Antibody Fv variants against an archaeal NusA

The target is a probable transcription termination protein, NusA, from the TACK group of archaea. The sequence used may cover only one domain.

Target sequence: MPSIRLTAEEMRYITLFESLTGAVTRDCIIDNKLNRLIFIVKPGDMGLAIGKRGSNVRRLQKMLGKTIEVVEYAEEPEEFIKNSLSPARVRAVKISKSPNGRKIAYVTIEPQDKGLAIGREGKNIARARMIAKRYFDIDHIVVV

Starting Fv: VH: QVQLQESGPGLVKPSQTLSLTCSFSGFSFDKDYPFVGWIRQPSGKGLEWLAYIDPYGDTAYNPSLKSRLTISKDTSKNQVSLKITSVTAADTAVYFCARINSIDFDYWGQGTLVTVSS VL: DIQMTQSTSSLSASVGDRVTITCRASQRIDNRLAWYQQKPGKAVKLLIYYAYKLQSGVPSRFSGSGSGTDYTLTISSLQQEDFATYFCQQSFNYPLTFGQGTKLEIK

A model of the two together, with the target as the first chain:
Amino acid sequence: MPSIRLTAEEMRYITLFESLTGAVTRDCIIDNKLNRLIFIVKPGDMGLAIGKRGSNVRRLQKMLGKTIEVVEYAEEPEEFIKNSLSPARVRAVKISKSPNGRKIAYVTIEPQDKGLAIGREGKNIARARMIAKRYFDIDHIVVV
Amino acid sequence: QVQLQESGPGLVKPSQTLSLTCSFSGFSFDKDYPFVGWIRQPSGKGLEWLAYIDPYGDTAYNPSLKSRLTISKDTSKNQVSLKITSVTAADTAVYFCARINSIDFDYWGQGTLVTVSS
Amino acid sequence: DIQMTQSTSSLSASVGDRVTITCRASQRIDNRLAWYQQKPGKAVKLLIYYAYKLQSGVPSRFSGSGSGTDYTLTISSLQQEDFATYFCQQSFNYPLTFGQGTKLEIK
Repeated sequence: MPSIRLTAEEMRYITLFESLTGAVTRDCIIDNKLNRLIFIVKPGDMGLAIGKRGSNVRRLQKMLGKTIEVVEYAEEPEEFIKNSLSPARVRAVKISKSPNGRKIAYVTIEPQDKGLAIGREGKNIARARMIAKRYFDIDHIVVV
Repeated sequence: QVQLQESGPGLVKPSQTLSLTCSFSGFSFDKDYPFVGWIRQPSGKGLEWLAYIDPYGDTAYNPSLKSRLTISKDTSKNQVSLKITSVTAADTAVYFCARINSIDFDYWGQGTLVTVSS
Repeated sequence: DIQMTQSTSSLSASVGDRVTITCRASQRIDNRLAWYQQKPGKAVKLLIYYAYKLQSGVPSRFSGSGSGTDYTLTISSLQQEDFATYFCQQSFNYPLTFGQGTKLEIK
């Protein structure tokens, strides 16, 4: 389990997010390229984070002028990668290690959800790749 | 800027093969990784999904028509083709091609009418 | 196959009215639902995707809601250009299927 060091900016976003939602929040990934914030929340706190009918996410989006996304934390890499591809229905995640130490995650998606796992303009698969690299030093995700 | 245009024969005789082409611009398989599919609408009736193809050549077909359908793509020409074999009057419809962004048909062509008549 | 039912085939309304159009799936579809607008002689337009997300370029008077099997499209203040046929569509399982449509007519 790698140690995640938070910047002052990430801590400010986490503090604001926790104060508004009540969800215990472990991390905030800032994606300036797509103007989004990705909050990693404690297992079981997704409902608090999102709010009734998504009310908390919408409120934060208005306040911050950024897209707000929420991913449930998991300790196991396979489960965390599955959560990071939500809402796509993931059948399996397999992590392989090459002789040179590079890690690749192979993700099997329900065929009807392949496009959802990729996401509009590839944003959902990009989210999963950021989390996989940040937490597990996984260099690539392949959708099979 | 995204545009799709269907082209087809207009009139096809029963038992023949219907061939349709979707030409598109403003996106490409190798840069935007879209799915592209076909939907048809008989006059005054609902929409029926036929097939789609993804950037990697994987296909999905409506099972009720699967034995008669073939979808293919030409990535370099920005084209997708659909063939329907052994046509009958029931295949008379307006045929649309549409882009799938994620799982939704976000841009459609204007449609092309195909009539199956002797 | 998942049947998509729009129980109302035709609906009359006046400009300025709030209009709701309903769609029911024969099984749960986990918000894999889109709403489309069709006008005669025009390309079909995507309005709402993933049950509640507004497509780029679509006016904010359009909104989607629902979950499980029951979904609605709402037009908060009907405009003249909104008279059209509206279709729902599920993308949860193959075959992809559409509702039969709801024609929105001027009163």

The site is a helical stretch of NusA that carries Q112, D113, K114, G115 and L116, flanked by one loop holding P87 and R89 and another holding G119 and R120. Binder residues are marked HC for the heavy chain or LC for the light chain, and are numbered sequentially along each chain; unmarked residues belong to NusA. All structures and binding changes here come from computation, not from laboratory measurement.

In the starting design, the first incumbent, the heavy chain's third binding loop lies across G115, L116, G119 and R120, while HC D54 and HC D58 form salt bridges with K114. The light chain covers P87, R89, Q112 and D113 and also reaches R120.

Round 1 tries HC S102→D + LC Y49→F + LC S91→G, and the result is a far poorer predicted binder. In the incumbent, HC S102 hydrogen-bonds to the G115 backbone and rests against G119, LC Y49 lies against R120, and LC S91 only grazes Q112. The variant cannot be placed reliably, so its contacts are unknown. Aspartate lacks the donor hydroxyl of serine and is costly to bury, which may matter here, but any of the swaps could be responsible.

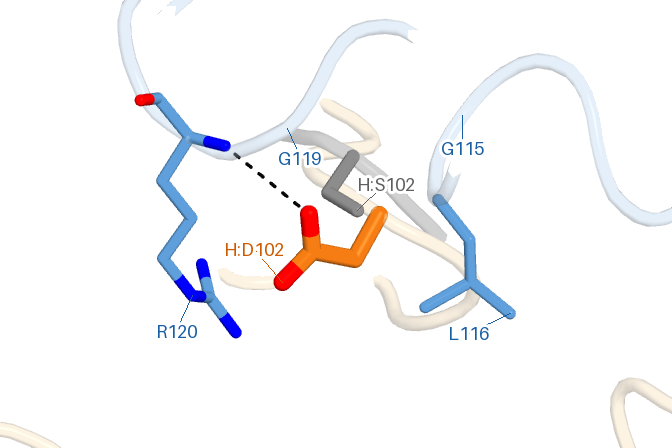
HC S102→D is shown with the old side chain in gray, the new one in orange, and target residues G115, L116, G119 and R120 in blue. Dashes in these pictures mark polar contacts in a single prediction; only those that persist from model to model count as bonds in the text.

Round 2, HC F35→T + HC D58→S, is predicted to improve binding and becomes the incumbent. The HC F35 ring sits against K114 and G115, and HC D58 pairs with K114, whereas neither replacement keeps a steady contact. The salt bridge from HC D54 to K114 also goes, and LC Y50 gains contact with L116. So much lost contact does not readily explain a gain, although it suggests that pairing charges with K114 is dispensable.

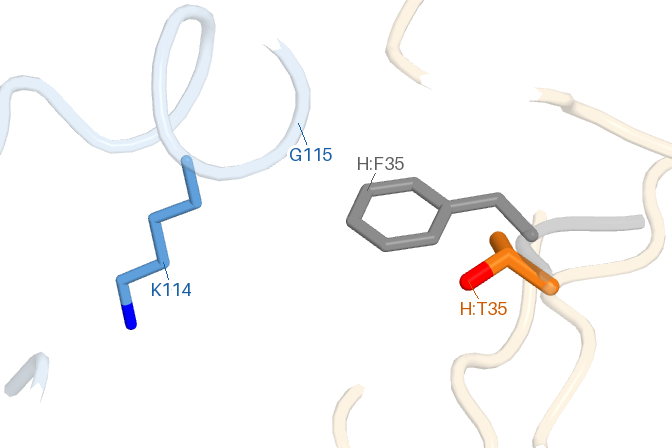
HC F35→T is shown beside target K114 and G115.

In round 3, LC R32→I + LC Y49→R is computed to be strongly unfavorable. LC R32 forms a salt bridge with D113, hydrogen-bonds to the P87 backbone and touches L116. Isoleucine can make neither polar interaction, and arginine at LC 49 would set a positive charge where a ring lies against R120. No dependable pose emerges to show which matters more.

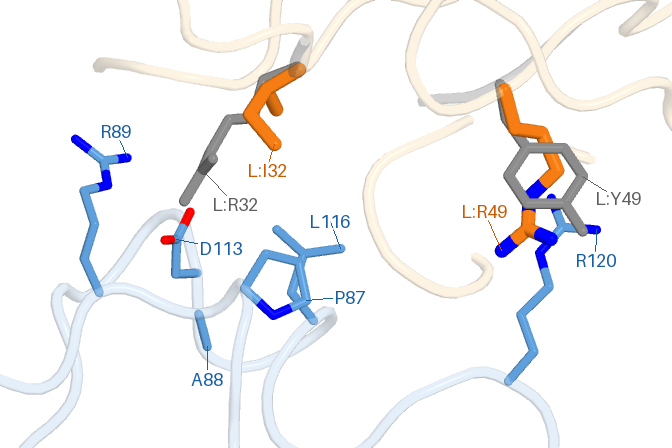
LC R32→I + LC Y49→R is laid onto the earlier design's pose, near target P87, R89, D113, L116 and R120.

Round 4 makes the single swap HC T35→F, which is predicted to impair binding. Where threonine has no steady contact, the ring meets K114, and the salt bridge from HC D54 to K114 returns. These added contacts do not account for the loss, but the comparison does isolate threonine as the preferred residue of the two in this background. The round 2 design stays.

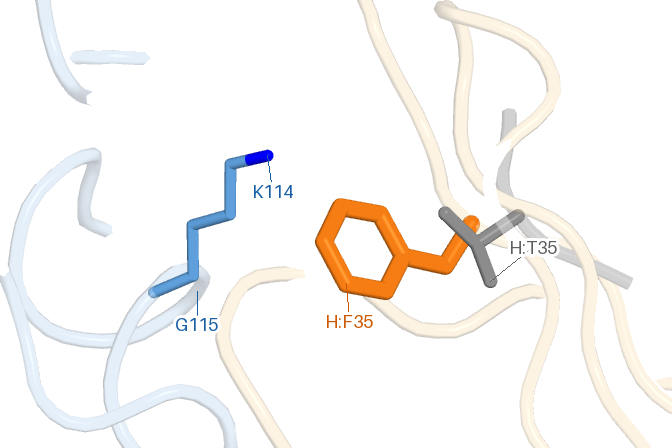
HC T35→F is shown with target K114 and G115.

Round 5 combines HC N101→D + LC F92→Y + LC Y94→A and is expected to be a much weaker binder. In the incumbent, HC N101 rests against R120, LC F92 lies along R89 and hydrogen-bonds to it through its own backbone, and LC Y94 covers Q112. The variant has no trustworthy placement. Alanine would remove most of the surface offered to Q112, and aspartate might be poorly accommodated despite the nearby arginine, but the effects cannot be separated.

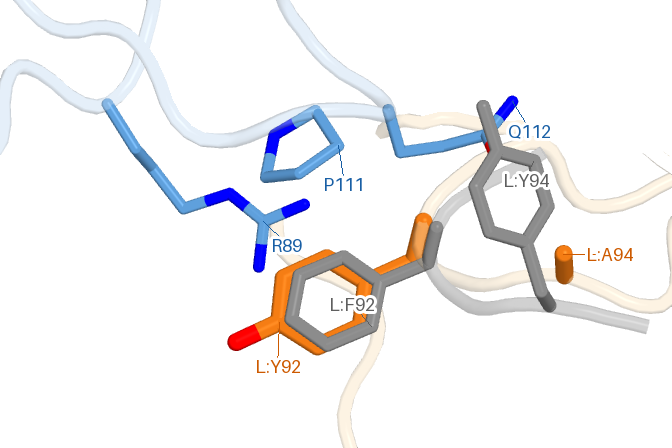
LC F92→Y + LC Y94→A is shown with target R89, P111 and Q112.

Round 6, HC T35→F + HC N101→D + LC F92→Y, is predicted to impair binding severely. Again the pose is too uncertain to say what becomes of the contacts with R120 and R89. LC Y94 is intact this time, so its removal is not needed for a large loss. Suspicion falls on the swaps shared with round 5, although HC T35→F carries its own cost in this background.

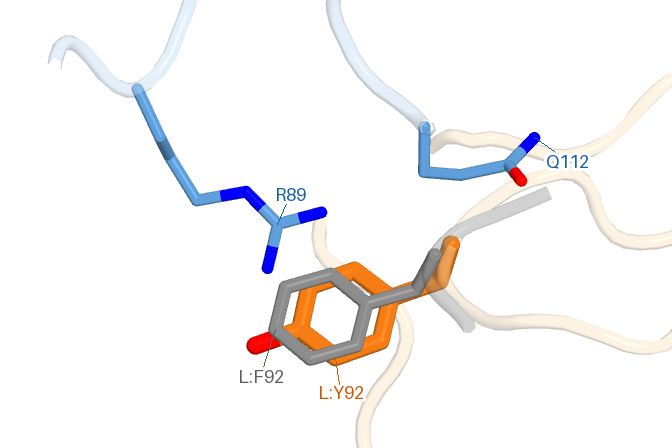
LC F92→Y is shown with target R89 and Q112.

With LC S91→Q + LC F92→W, round 7 gives a far poorer predicted binder. LC S91 makes only glancing contact with Q112, while its neighbor LC F92 holds R89. Both replacements are larger, and the variant settles into no convincing pose. Crowding may shift the loop backbone that bonds to R89, though neither swap is tested alone.

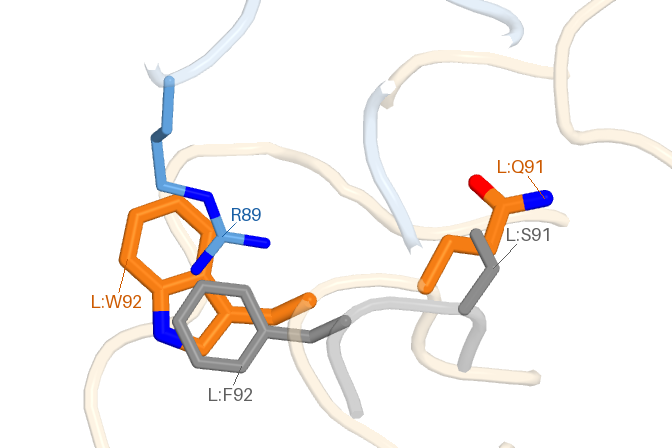
LC S91→Q + LC F92→W is shown beside target R89.

Round 8 tries HC D106→N + LC Y49→G + LC F92→W, which is computed to be highly unfavorable. HC D106 lies at the edge of contact with R120, and LC Y49 supports that arginine directly. The swaps strip a negative charge and an aromatic surface from around it, while again enlarging the ring beside R89. Each is a plausible cost, but there is no reliable complex to inspect.

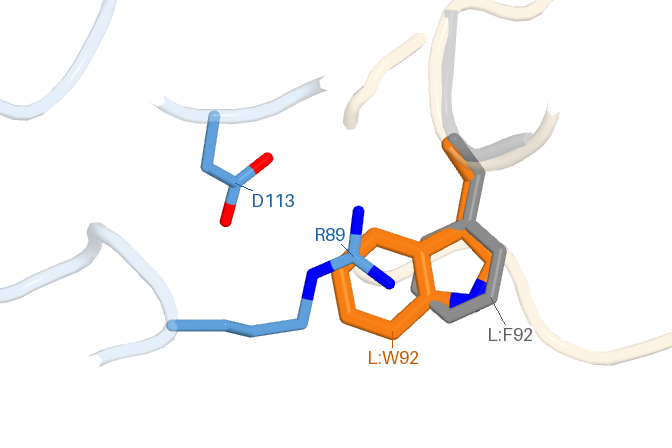
LC F92→W is laid onto the earlier design's pose, with target R89 and D113.

Round 9, HC D32→K + HC P34→Y + LC F92→Y, is a better predicted binder and replaces the round 2 design as incumbent. Neither old heavy-chain residue touches the target steadily. Now HC K32 forms a salt bridge with E121, HC Y34 brushes the same glutamate, and HC Y33 between them meets K114 and I118. LC Y92 keeps the backbone bond and packing with R89 and adds a side-chain hydrogen bond. One possible cost is that LC K53 comes near the like-charged K123.

The gain could come from either chain. Since tyrosine at LC 92 is tolerated here, HC N101→D becomes the likelier common cause of the losses in rounds 5 and 6.

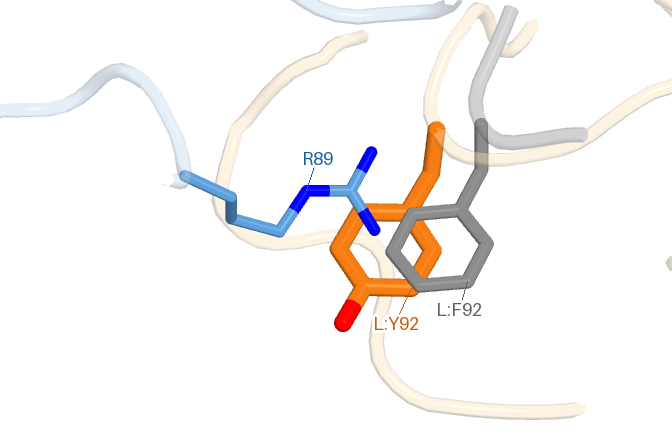
LC F92→Y is shown next to target R89.

In round 10, HC S102→N alone is predicted to impair binding sharply. Serine hydrogen-bonds to the G115 backbone, whereas asparagine bonds to the L116 backbone and presses against L116 and R120. The adjacent HC I103 loses contact with G115. Glycine lets a partner approach the helix closely, and the longer side chain probably spoils that fit.

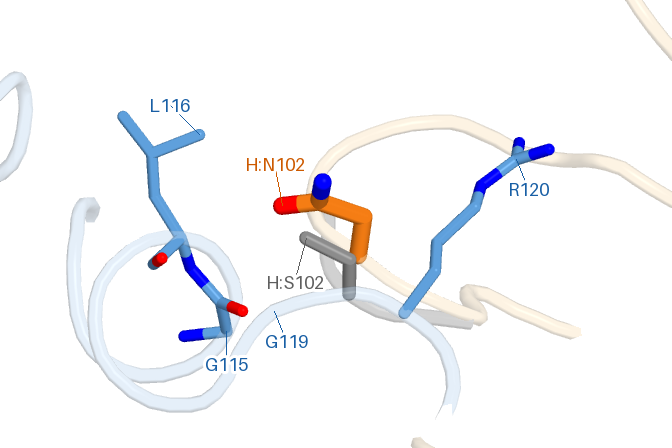
HC S102→N is shown among target G115, L116, G119 and R120.

Round 11 makes the swap LC Y49→K, giving what is expected to be a far weaker binder. This framework tyrosine offers R120 a broad, neutral surface, and with lysine the complex is no longer modelled with confidence. Charge repulsion may contribute, but variants with phenylalanine or glycine here also fare badly, alongside other swaps. The simplest inference is that tyrosine itself suits the position.

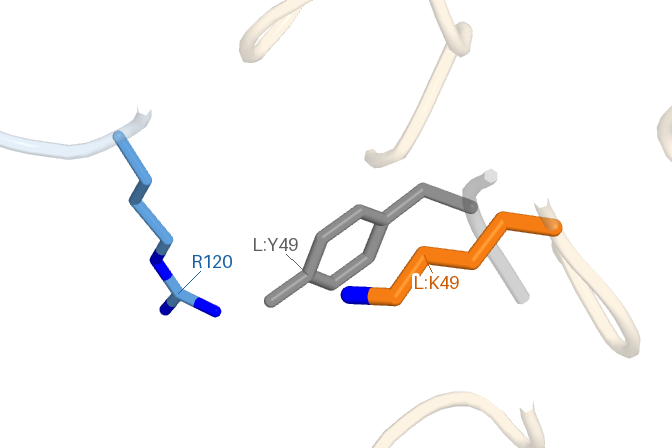
LC Y49→K is shown beside target R120.

Round 12, LC R32→Q, is computed to be very unfavorable. The arginine bonds to D113 and the P87 backbone despite lying near the positive R89. Glutamine would relieve that repulsion, but it is shorter and cannot form a salt bridge, and the variant has no reliable pose. Together with round 3, this suggests that the arginine's reach and charge outweigh its awkward neighbor.

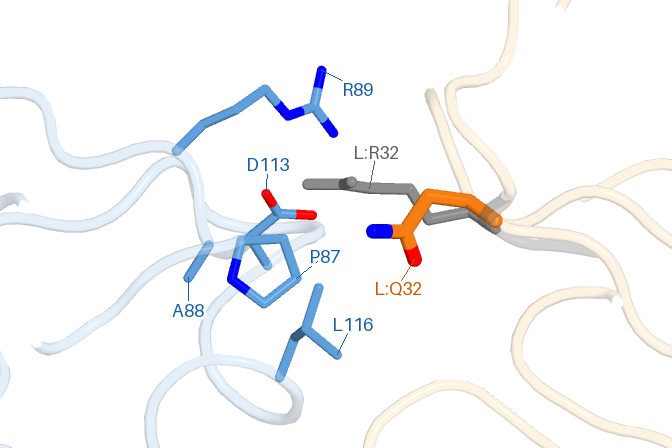
LC R32→Q is laid onto the earlier design's pose, near target P87, R89, D113 and L116.

Round 13 tests HC S102→M and yields a much poorer predicted binder. Methionine spreads over G115, L116, G119 and R120 but gives up the serine's hydrogen bond to G115. HC I103 again loses G115, and LC Y92 loses its side-chain bond to R89. As with asparagine, extra bulk appears to disturb a close fit that broader contact cannot replace.

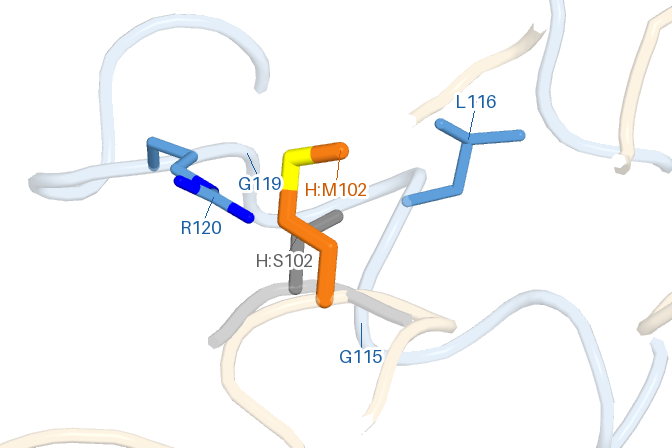
HC S102→M is shown among target G115, L116, G119 and R120.

Round 14 applies HC T35→F to the round 9 design; the swap is computed to be favorable and is kept. Threonine makes no steady contact, while the ring now lies on G115 and I118. HC Y33 leaves K114 for E121 and G122, and HC N101 gains a hydrogen bond to the E121 backbone. The salt bridge from HC K32 to E121 disappears, as does the close approach of LC K53 to K123. The same swap is unfavorable in round 4, where the ring meets K114, so the round 9 changes nearby in the loop probably alter where it can sit.

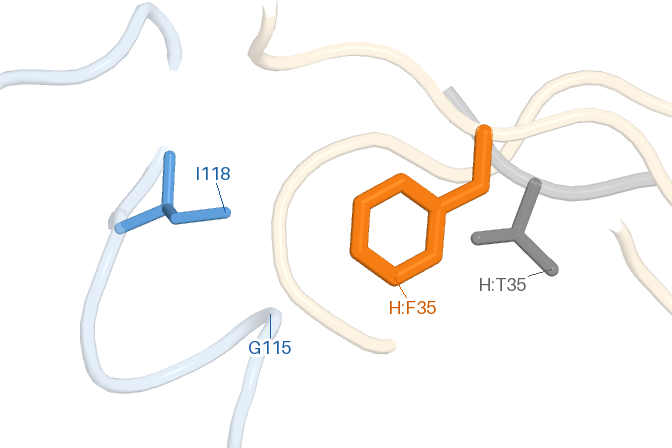
HC T35→F is shown with target G115 and I118.

The round 14 design ranks highest overall. It is a far better predicted binder than the start, with a confidently modelled interface, and differs from it by HC D32→K + HC P34→Y + HC D58→S + LC F92→Y.

Final Fv: VH: QVQLQESGPGLVKPSQTLSLTCSFSGFSFDKKYYFVGWIRQPSGKGLEWLAYIDPYGSTAYNPSLKSRLTISKDTSKNQVSLKITSVTAADTAVYFCARINSIDFDYWGQGTLVTVSS VL: DIQMTQSTSSLSASVGDRVTITCRASQRIDNRLAWYQQKPGKAVKLLIYYAYKLQSGVPSRFSGSGSGTDYTLTISSLQQEDFATYFCQQSYNYPLTFGQGTKLEIK

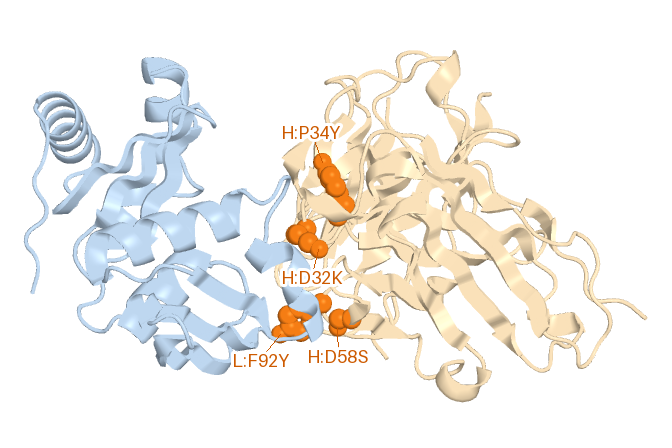
The whole final complex is shown with the target in pale blue, the binder in pale orange, and side chains that differ from the start as orange spheres.

The predictions favor a small hydrogen-bonding serine at HC 102 against the G115 backbone, arginine at LC 32 reaching D113 and P87, and tyrosine at LC 49 against R120. Single swaps support each of these. Around them, the best model has hydrophobic HC I103 on G115 and L116, LC Y50 on P87 and L116, and LC Q55 hydrogen-bonded to R120. The predictions also favor an aromatic run at HC 33 to 35 covering G115, I118, E121 and G122, with phenylalanine at HC 35 helping only once the round 9 swaps are present.

On the less direct evidence of combined swaps, they favor neutral asparagine at HC 101 by R120 and E121, tyrosine at LC 92 on R89, and tyrosine at LC 94 on P111 and Q112. Salt bridges to K114 appear unnecessary. The predictions argue against enlarging HC 102, neutralizing LC 32 or replacing the tyrosine at LC 49, and more tentatively against aspartate at HC 101 and tryptophan at LC 92.